Engineer: The target is 6-phospho-3-hexuloisomerase from Methanobacteriales, possibly just one domain of it: MYLNETIEKIIEHTQNVVKRIKEEYQNLDKILNLLAKSKSIFILGSGRSKLVGEAFAMRLAQLRLNVHVIGDSTTISPKKKDLIIVISSSGSTSCIVKETQRLKDKGAKIIGVTANAESELAKGLSEAIIDVGPWRDYNKAISEGNQTDEVPLGTLYEDTSLLILDGIIYELMKKMGKKEKDLAEAHY

The starting design is a 66-residue minibinder: GLDQFTGPAPFPTVKAFFVAEFNRELGLSADDLARQFDRLFGVGDEDFEPDEIAVLFERFSDLPRQ

Structure prediction before any mutation:
């Protein structure tokens, strides 16, 4: 059954990422510290990556953090030392990279959520990354006639990112001394 | 209190103020407060503006106390 095969592939990828994050504990600690000490947090992404970022923003807001999604009509401009969470599986999405560079030039701190640790987002722009890789360019593979029917396009890294970011919310709750009732009181 | 911060302050200065303020107001161990600060915000040497310090103070004050 294709349902099982696709879901099992997504779970396997996520499990491999979790193992790598465990080995990189200092990187996680740096990310959690930046989330806790930033006055304002901004989310930047496109397509399904923007939707993943919005899910994360909802949880950050429920923790009483000051969070904005870039592109919303009520978004204020990031200031020096504000934190930008940039979600781009390739790390090379043109409009995302250009906007991230602009914000970095203004003094913002960048955390990249990306599957491509070799990307401009990861190597050139981000102070730290949440690595949901390894990266495979499925669009290129399909255009070259290679078999890539294990998961839908735009799914593997985004689903993994969603789960990892939910785990980061839980770690942040522990770090900030928040409990489930605090989220429930803020929940719509 | 927080009104002493009229311009940017170094991170260690912000930490020292938070530790002293909560030690004085609540009688909590200065060493424990310093560890709680580091665990919540990490270490660093950047400067913070008064409005940023106010946000950090609120987050530090929200920590559960034993």
């Amino acid at each position: 059954m294709y349902l099982n095969e696709t879901i099992e592939k997504i779970i396997e990828h996520t499990q491999n990422v979790v193992k790598r994050i465990k080995e990189e504990y200092q990187n996680l600690d740096k990310i959690l510290n930046l989330l806790a000490k930033s006055k304002s947090i901004f989310i930047l992404g496109s397509g399904r990556s923007k939707l993943v970022g919005e899910a994360f923003a909802m949880r950050l807001a429920q923790l009483r953090l000051n969070v904005h999604v870039i592109g919303d009509s009520t978004t204020i401009s990031p200031k020096k030392k504000d934190l930008i969470i940039v979600i781009s599986s390739s790390g090379s999405t043109s409009c995302i990279v250009k906007e991230t560079q602009r914000l970095k030039d203004k003094g913002a701190k960048i955390i990249g959520v990306t599957a491509n640790a070799e990307s401009e987002l990861a190597k050139g722009l981000s102070e730290a990354i949440i690595d949901v890789g390894p990266w495979r360019d499925y669009n290129k593979a399909i255009s070259e006639g290679n078999q890539t029917d294990e998961v839908p396009l735009g799914t593997l890294y985004e689903d993994t990112s969603l789960l990892i970011l939910d785990g980061i919310i839980y770690e942040l709750m522990k770090k900030m001394g928040k409990k489930e009732k605090d989220l429930a009181e803020a929940h719509y | 209190g927080l009104d002493q911060f009229t311009g940017p302050a170094p991170f260690p200065t912000v930490k020292a103020f938070f530790v002293a303020e909560f030690n004085r107001e609540l009688g909590l161990s200065a060493d424990d407060l310093a560890r709680q600060f580091d665990r919540l915000f990490g270490v660093g040497d950047e400067d913070f503006e008064p409005d940023e310090i106010a946000v950090l103070f609120e987050r530090f004050s929200d920590l559960p106390r034993q």

How does it sit?

Analyst: Its second and third helices and neighbouring loops cover a lysine-rich patch. Binder Leu40, Phe41, Leu56 and Leu63 lie against the area around target Ala36, Lys37 and Met176, while acidic side chains pair with target Lys39, Lys81 and Lys178. The structures and binding outcomes here all come from computation, with nothing measured.

Engineer: The first design changes binder phenylalanine 41 to tyrosine, valine 55 to alanine and arginine 59 to glutamine. Phe41 touches target Ala36 and Lys37, Val55 touches Lys39, and Arg59 hydrogen-bonds to the target backbone. What happens?

Analyst: It is a far poorer predicted binder, with no reliable placement on the target. Three interface residues change together, so none can be singled out. The starting design remains the baseline.

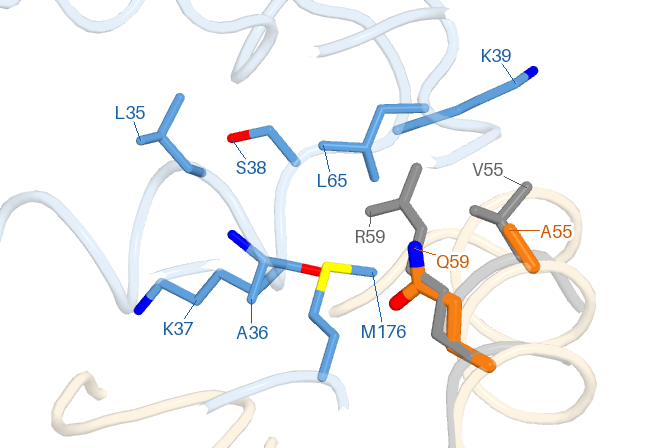
Arginine 59 to glutamine and valine 55 to alanine, overlaid on the starting pose near target Ala36, Lys39 and Met176, with old side chains gray, new ones orange and target residues blue. Each close-up shows one of several predicted models, with close polar atoms joined by dashes; only those that persist from model to model count as bonds in the text.

Engineer: What about proline 12 to alanine, in the first helix? Pro12 has no consistent target contact.

Analyst: The modelled interaction is essentially unchanged. Alanine also stays clear of the target, which probably explains it. The baseline stands.

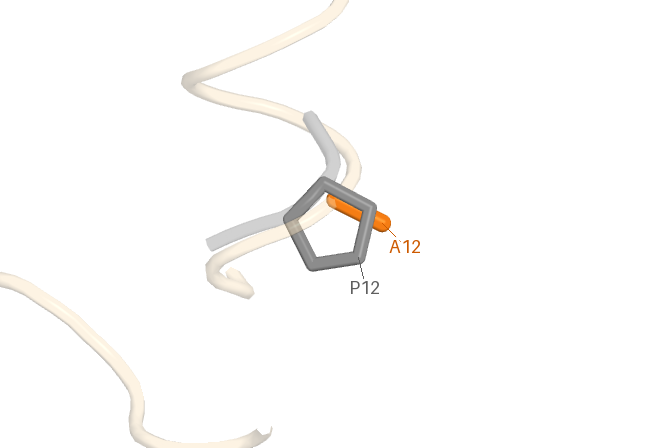
Proline 12 to alanine, with no target residue near enough to draw.

Engineer: Leu63, just past the third helix, rests against target Met176. How does leucine 63 to phenylalanine fare?

Analyst: It is predicted to weaken binding, so leucine stays. The ring still meets Met176, but binder Leu40 loses target Ala36, and binder Arg59 loses Met176. The extra bulk may unsettle these neighbours.

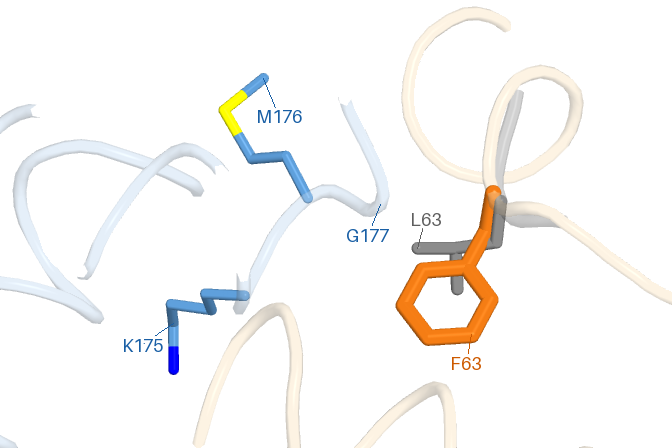
Leucine 63 to phenylalanine beside target Lys175, Met176 and Gly177.

Engineer: And leucine 56 to lysine? Leu56, in the third helix, lies against target Lys37.

Analyst: The modelled interaction gets much weaker, and the binder has no dependable pose. Leucine can cover the hydrocarbon part of Lys37, whereas another lysine probably brings repulsion.

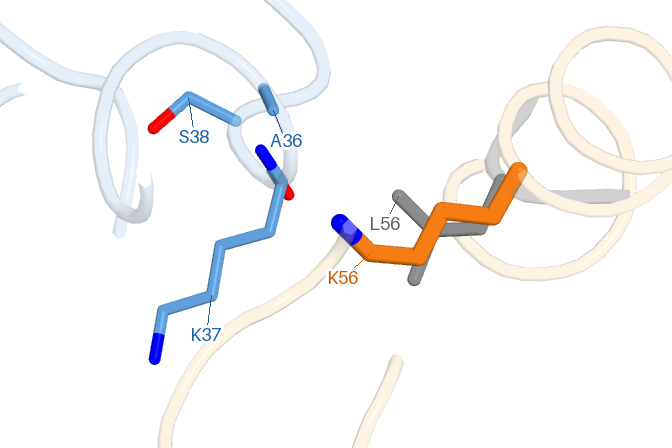
Leucine 56 to lysine, overlaid on the baseline pose near target Ala36, Lys37 and Ser38.

Engineer: Next is arginine 59 to methionine. Arg59 hydrogen-bonds to the backbone of target Ala36, Ser38 and Lys39, and touches Leu65 and Met176.

Analyst: Predicted binding falls sharply, leaving the placement uncertain. Methionine is long and flexible but cannot donate side-chain hydrogen bonds. Arginine's positive tip likely anchors the binder to backbone carbonyls.

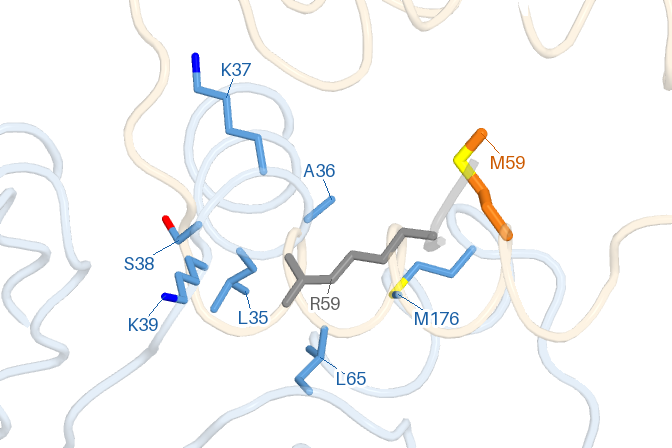
Arginine 59 to methionine, overlaid on the baseline pose near target Ala36, Ser38, Lys39 and Met176.

Engineer: What does phenylalanine 41 to serine do? That second-helix ring sits against target Ala36 and Lys37.

Analyst: It makes a much poorer predicted binder, with no convincing docked position. Small, polar serine presumably cannot replace the ring's broad nonpolar surface.

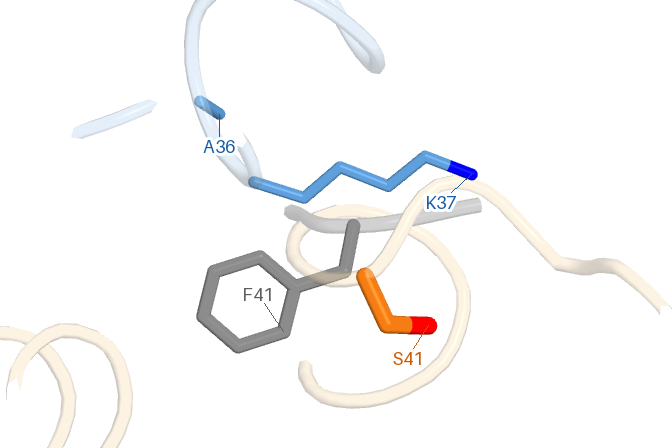
Phenylalanine 41 to serine, overlaid on the baseline pose beside target Ala36 and Lys37.

Engineer: Suppose we take leucine 56 to arginine, at the contact with target Lys37.

Analyst: That is predicted to weaken binding greatly, and no trustworthy pose emerges. As with lysine, the likely trouble is trading a nonpolar contact for a positive charge beside a positive target residue.

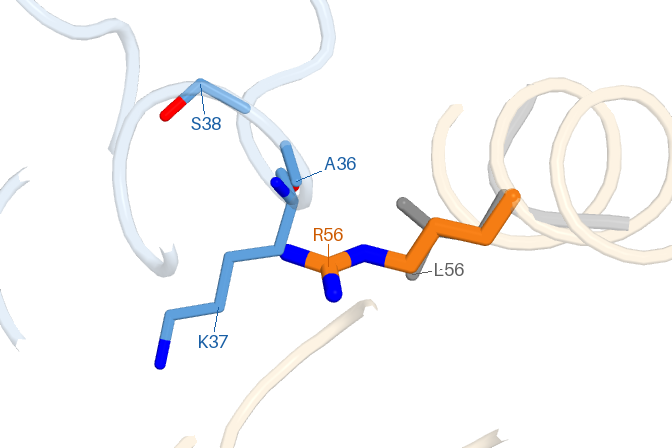
Leucine 56 to arginine, overlaid on the baseline pose near target Ala36, Lys37 and Ser38.

Engineer: Asp62, in the third helix, forms a salt bridge with target Lys178. What about aspartate 62 to leucine?

Analyst: Predicted binding holds about level. Leucine only grazes target Met176 and Lys178, so the bridge seems dispensable, perhaps because exposed charges are already well satisfied by water. The baseline keeps aspartate.

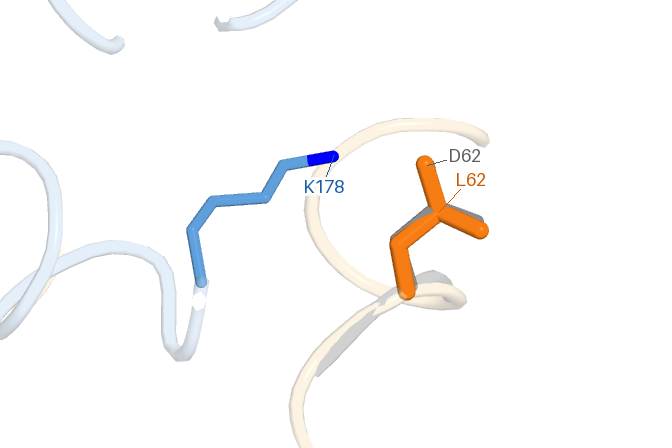
Aspartate 62 to leucine beside target Lys178.

Engineer: Now binder arginine 39 to proline, aspartate 47 to glutamate and leucine 56 to phenylalanine. Arg39 and Asp47 make backbone hydrogen bonds with target Lys175 and Lys81 respectively, and Leu56 touches Lys37.

Analyst: The modelled interaction becomes far weaker, without a settled pose. Proline could distort the second helix, or phenylalanine could crowd position 56, but this design cannot separate the causes.

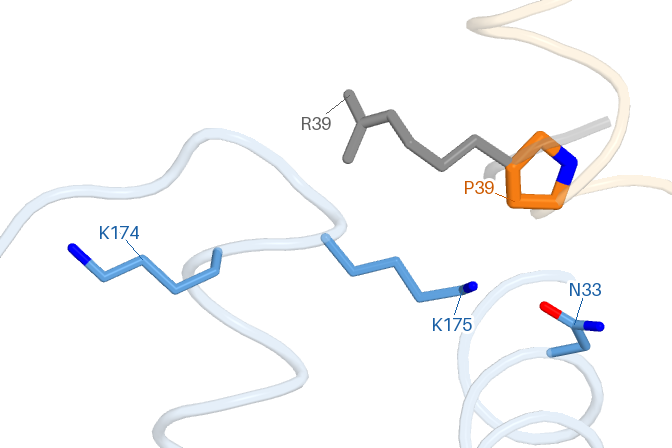
Arginine 39 to proline, overlaid on the baseline pose near target Asn33, Lys174 and Lys175.

Engineer: In the loop after that helix, take glycine 42 to serine, glutamate 46 to glutamine and aspartate 47 to glutamate. Gly42 brushes target Asn33, Glu46 lightly meets Lys37, Lys81 and Lys109, and Asp47 has its backbone bond with Lys81.

Analyst: This is a far poorer predicted binder, and its position is unresolved. The loop may need glycine's backbone freedom or the negative charge at 46, though no mutation is isolated.

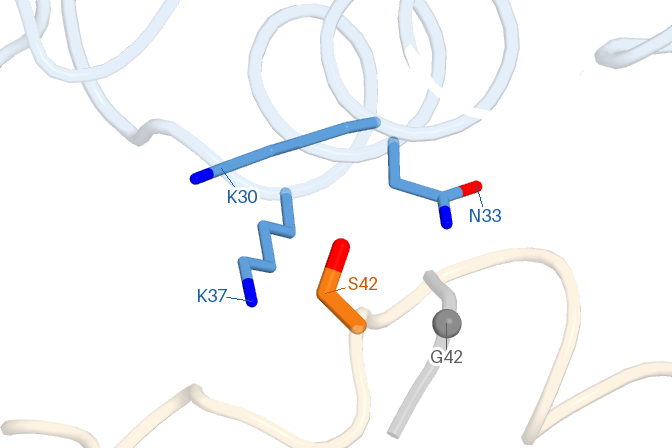
Glycine 42 to serine, overlaid on the baseline pose near target Lys30, Asn33 and Lys37.

Engineer: How about phenylalanine 41 to methionine, where the ring meets target Ala36 and Lys37?

Analyst: Predicted binding is much weaker, with no reliable pose. Since methionine is nonpolar too, the flat, rigid shape of phenylalanine probably matters, either against the target or within the binder.

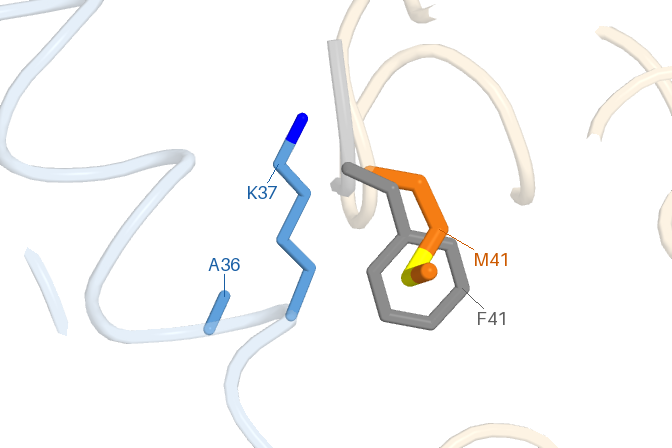
Phenylalanine 41 to methionine beside target Ala36 and Lys37.

Engineer: Another design combines phenylalanine 11 to threonine, phenylalanine 41 to tyrosine and proline 64 to glutamate. Phe11 has no lasting target contact, Phe41 meets target Ala36 and Lys37, and Pro64 touches Gly177.

Analyst: The modelled interaction weakens drastically, and the binder cannot be placed with confidence. Both designs containing Tyr41 fare this way, which casts suspicion on its hydroxyl, but each carries other mutations. The baseline is still the starting design.

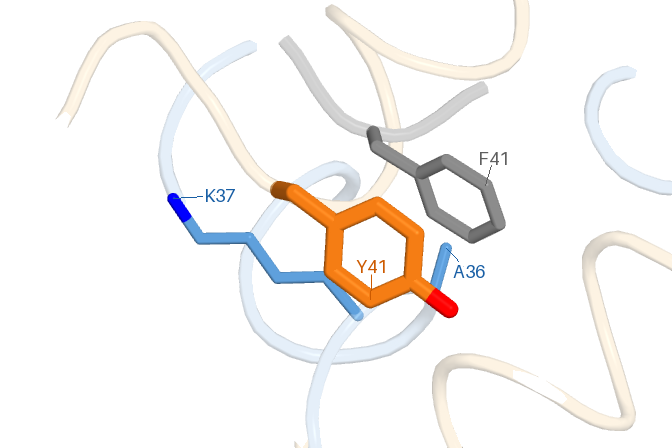
Phenylalanine 41 to tyrosine, overlaid on the baseline pose beside target Ala36 and Lys37.

Engineer: Loop residue Phe48 lies against target Lys81. What comes of phenylalanine 48 to tyrosine?

Analyst: The modelled interaction gets stronger, and this becomes the baseline. Tyrosine keeps the Lys81 contact, while binder Asp51 loses its close packing with target Lys39 but retains their salt bridge. A hydroxyl may suit these polar surroundings, though the contacts don't explain the gain.

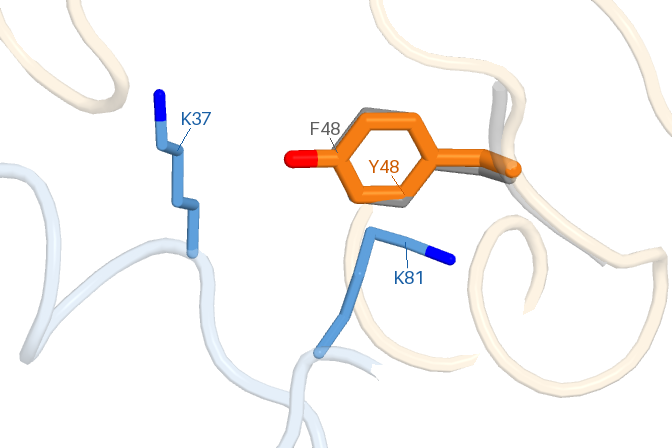
Phenylalanine 48 to tyrosine near target Lys37 and Lys81.

Engineer: On that baseline, consider leucine 40 to alanine. Leu40 reaches from the second helix to target Ala36, Lys175 and Met176.

Analyst: It is a poorer predicted binder, so leucine stays. Ala40 makes only a backbone hydrogen bond with Lys175, and binder Arg59 loses Met176. The short side chain probably leaves this nonpolar patch underfilled.

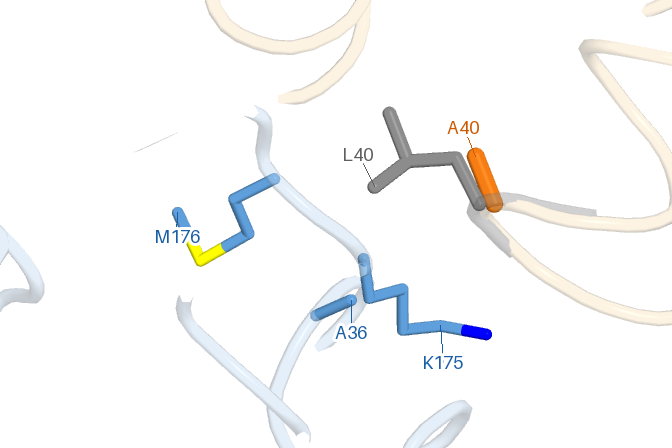
Leucine 40 to alanine near target Ala36, Lys175 and Met176.

Engineer: And glutamate 52 to tryptophan? Glu52, in the third helix, touches target Lys39 and forms a salt bridge with Lys81.

Analyst: That is predicted to weaken binding. Tryptophan hydrogen-bonds to the backbone of target Lys37 and touches Ser38, Lys39 and Lys81, and binder Val43 gains a backbone bond with Lys37. However, the salt bridge goes, binder Tyr48 loses Lys81, and Val55 loses Lys39. Those losses apparently outweigh the additions, so glutamate stays.

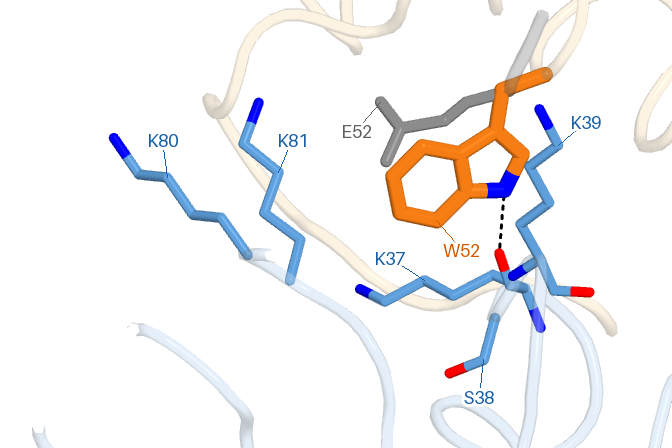
Glutamate 52 to tryptophan among target Lys37, Ser38, Lys39, Lys80 and Lys81.

Engineer: What about arginine 59 to phenylalanine? Arg59 bonds to the target backbone around Ala36 and touches Leu65 and Met176.

Analyst: The modelled interaction is far weaker, with no credible pose. Like methionine, phenylalanine offers nonpolar surface but no hydrogen-bond donors, which again suggests that arginine's backbone bonds matter.

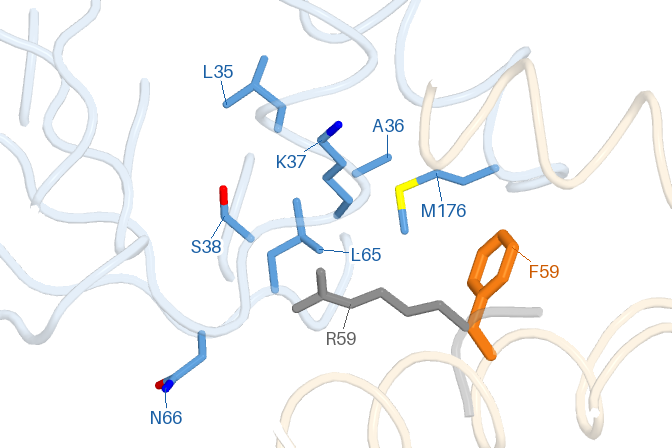
Arginine 59 to phenylalanine, overlaid on the baseline pose near target Ala36, Ser38, Leu65 and Met176.

Engineer: Next come binder glycine 1 to serine, arginine 39 to asparagine and glycine 44 to aspartate. Neither glycine has a regular target contact, and Arg39 makes a backbone hydrogen bond with target Lys175.

Analyst: Together they are predicted to strengthen binding, and they join Tyr48 in the baseline. Asn39 keeps that bond, adds a side-chain bond to Lys175 and makes a backbone bond with target Asn33. Asp44 forms a salt bridge with target Lys37. Ser1 stays clear, and binder Glu52 loses its contact with target Lys39. Removing a positive charge and adding a negative one plausibly suits these lysines, but no single mutation can take the credit.

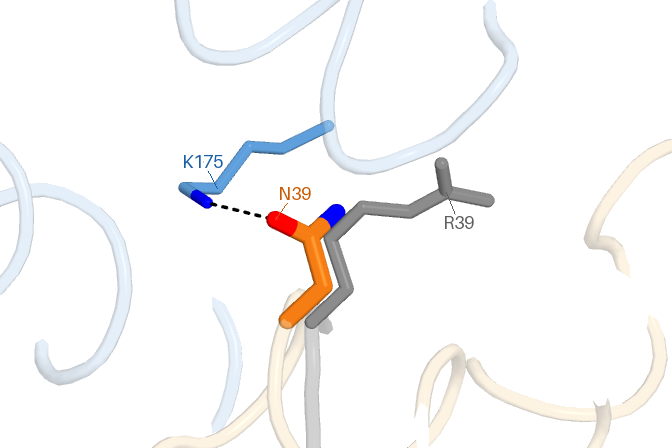
Arginine 39 to asparagine beside target Lys175.

Engineer: Then there is arginine 35 to lysine, glutamate 46 to aspartate and aspartate 47 to glutamate. Arg35 has no steady partner. Glu46 now touches target Lys81 and forms a salt bridge with Lys109, and Asp47 has its backbone bond with Lys81.

Analyst: Predicted binding is about the same, and the baseline stands. Every charge is preserved, as are those contacts, and Lys35 stays clear of the target. The loop seems tolerant of these changes in length, making Glu47 a less likely cause of the earlier losses.

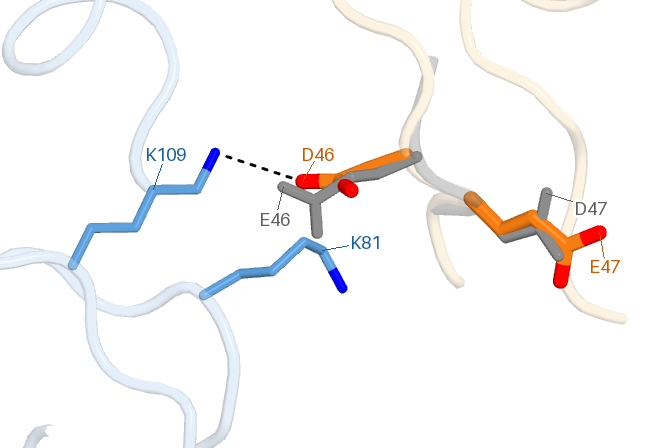
Glutamate 46 to aspartate and aspartate 47 to glutamate near target Lys81 and Lys109.

Engineer: Which design is best overall?

Analyst: The one carrying Ser1, Asn39, Asp44 and Tyr48. It is a far better predicted binder than the start, with a confidently modelled interface: SLDQFTGPAPFPTVKAFFVAEFNRELGLSADDLARQFDNLFGVDDEDYEPDEIAVLFERFSDLPRQ

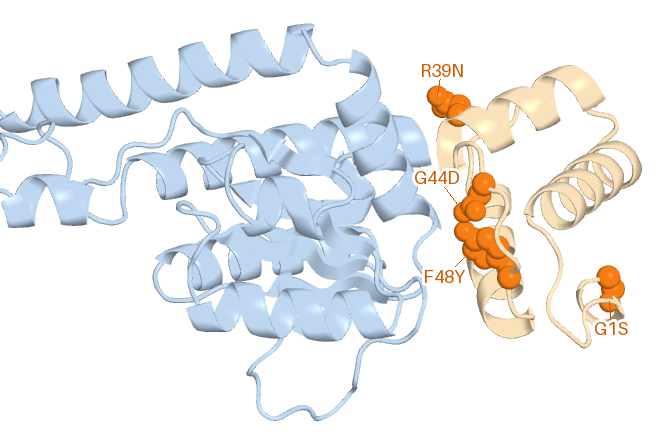
The final complex, with the target pale blue, the binder pale orange and side chains that differ from the start as orange spheres.

Engineer: So what does this target want from a binder?

Analyst: The predictions favor a closely fitted nonpolar centre: binder Leu40, Phe41, Leu56 and Leu63 against target Ala36, Met176 and the stem of Lys37. Beside it, they favor arginine at 59, hydrogen-bonding to the backbone of target Ala36 and Ser38.

Around that centre, they favor polar and acidic partners for the target's lysines. Binder Tyr48 and Glu52 meet Lys81, and either acid at 46 pairs with Lys109. Asn39 and Asp44, supported only as part of a combination, meet Lys175 and Lys37. The salt bridge at 62 appears optional.

For predicted binding, avoid positive charge at 56, nonpolar replacements at 59, giving up the ring at 41, shrinking 40, and bulky aromatics at 52 or 63.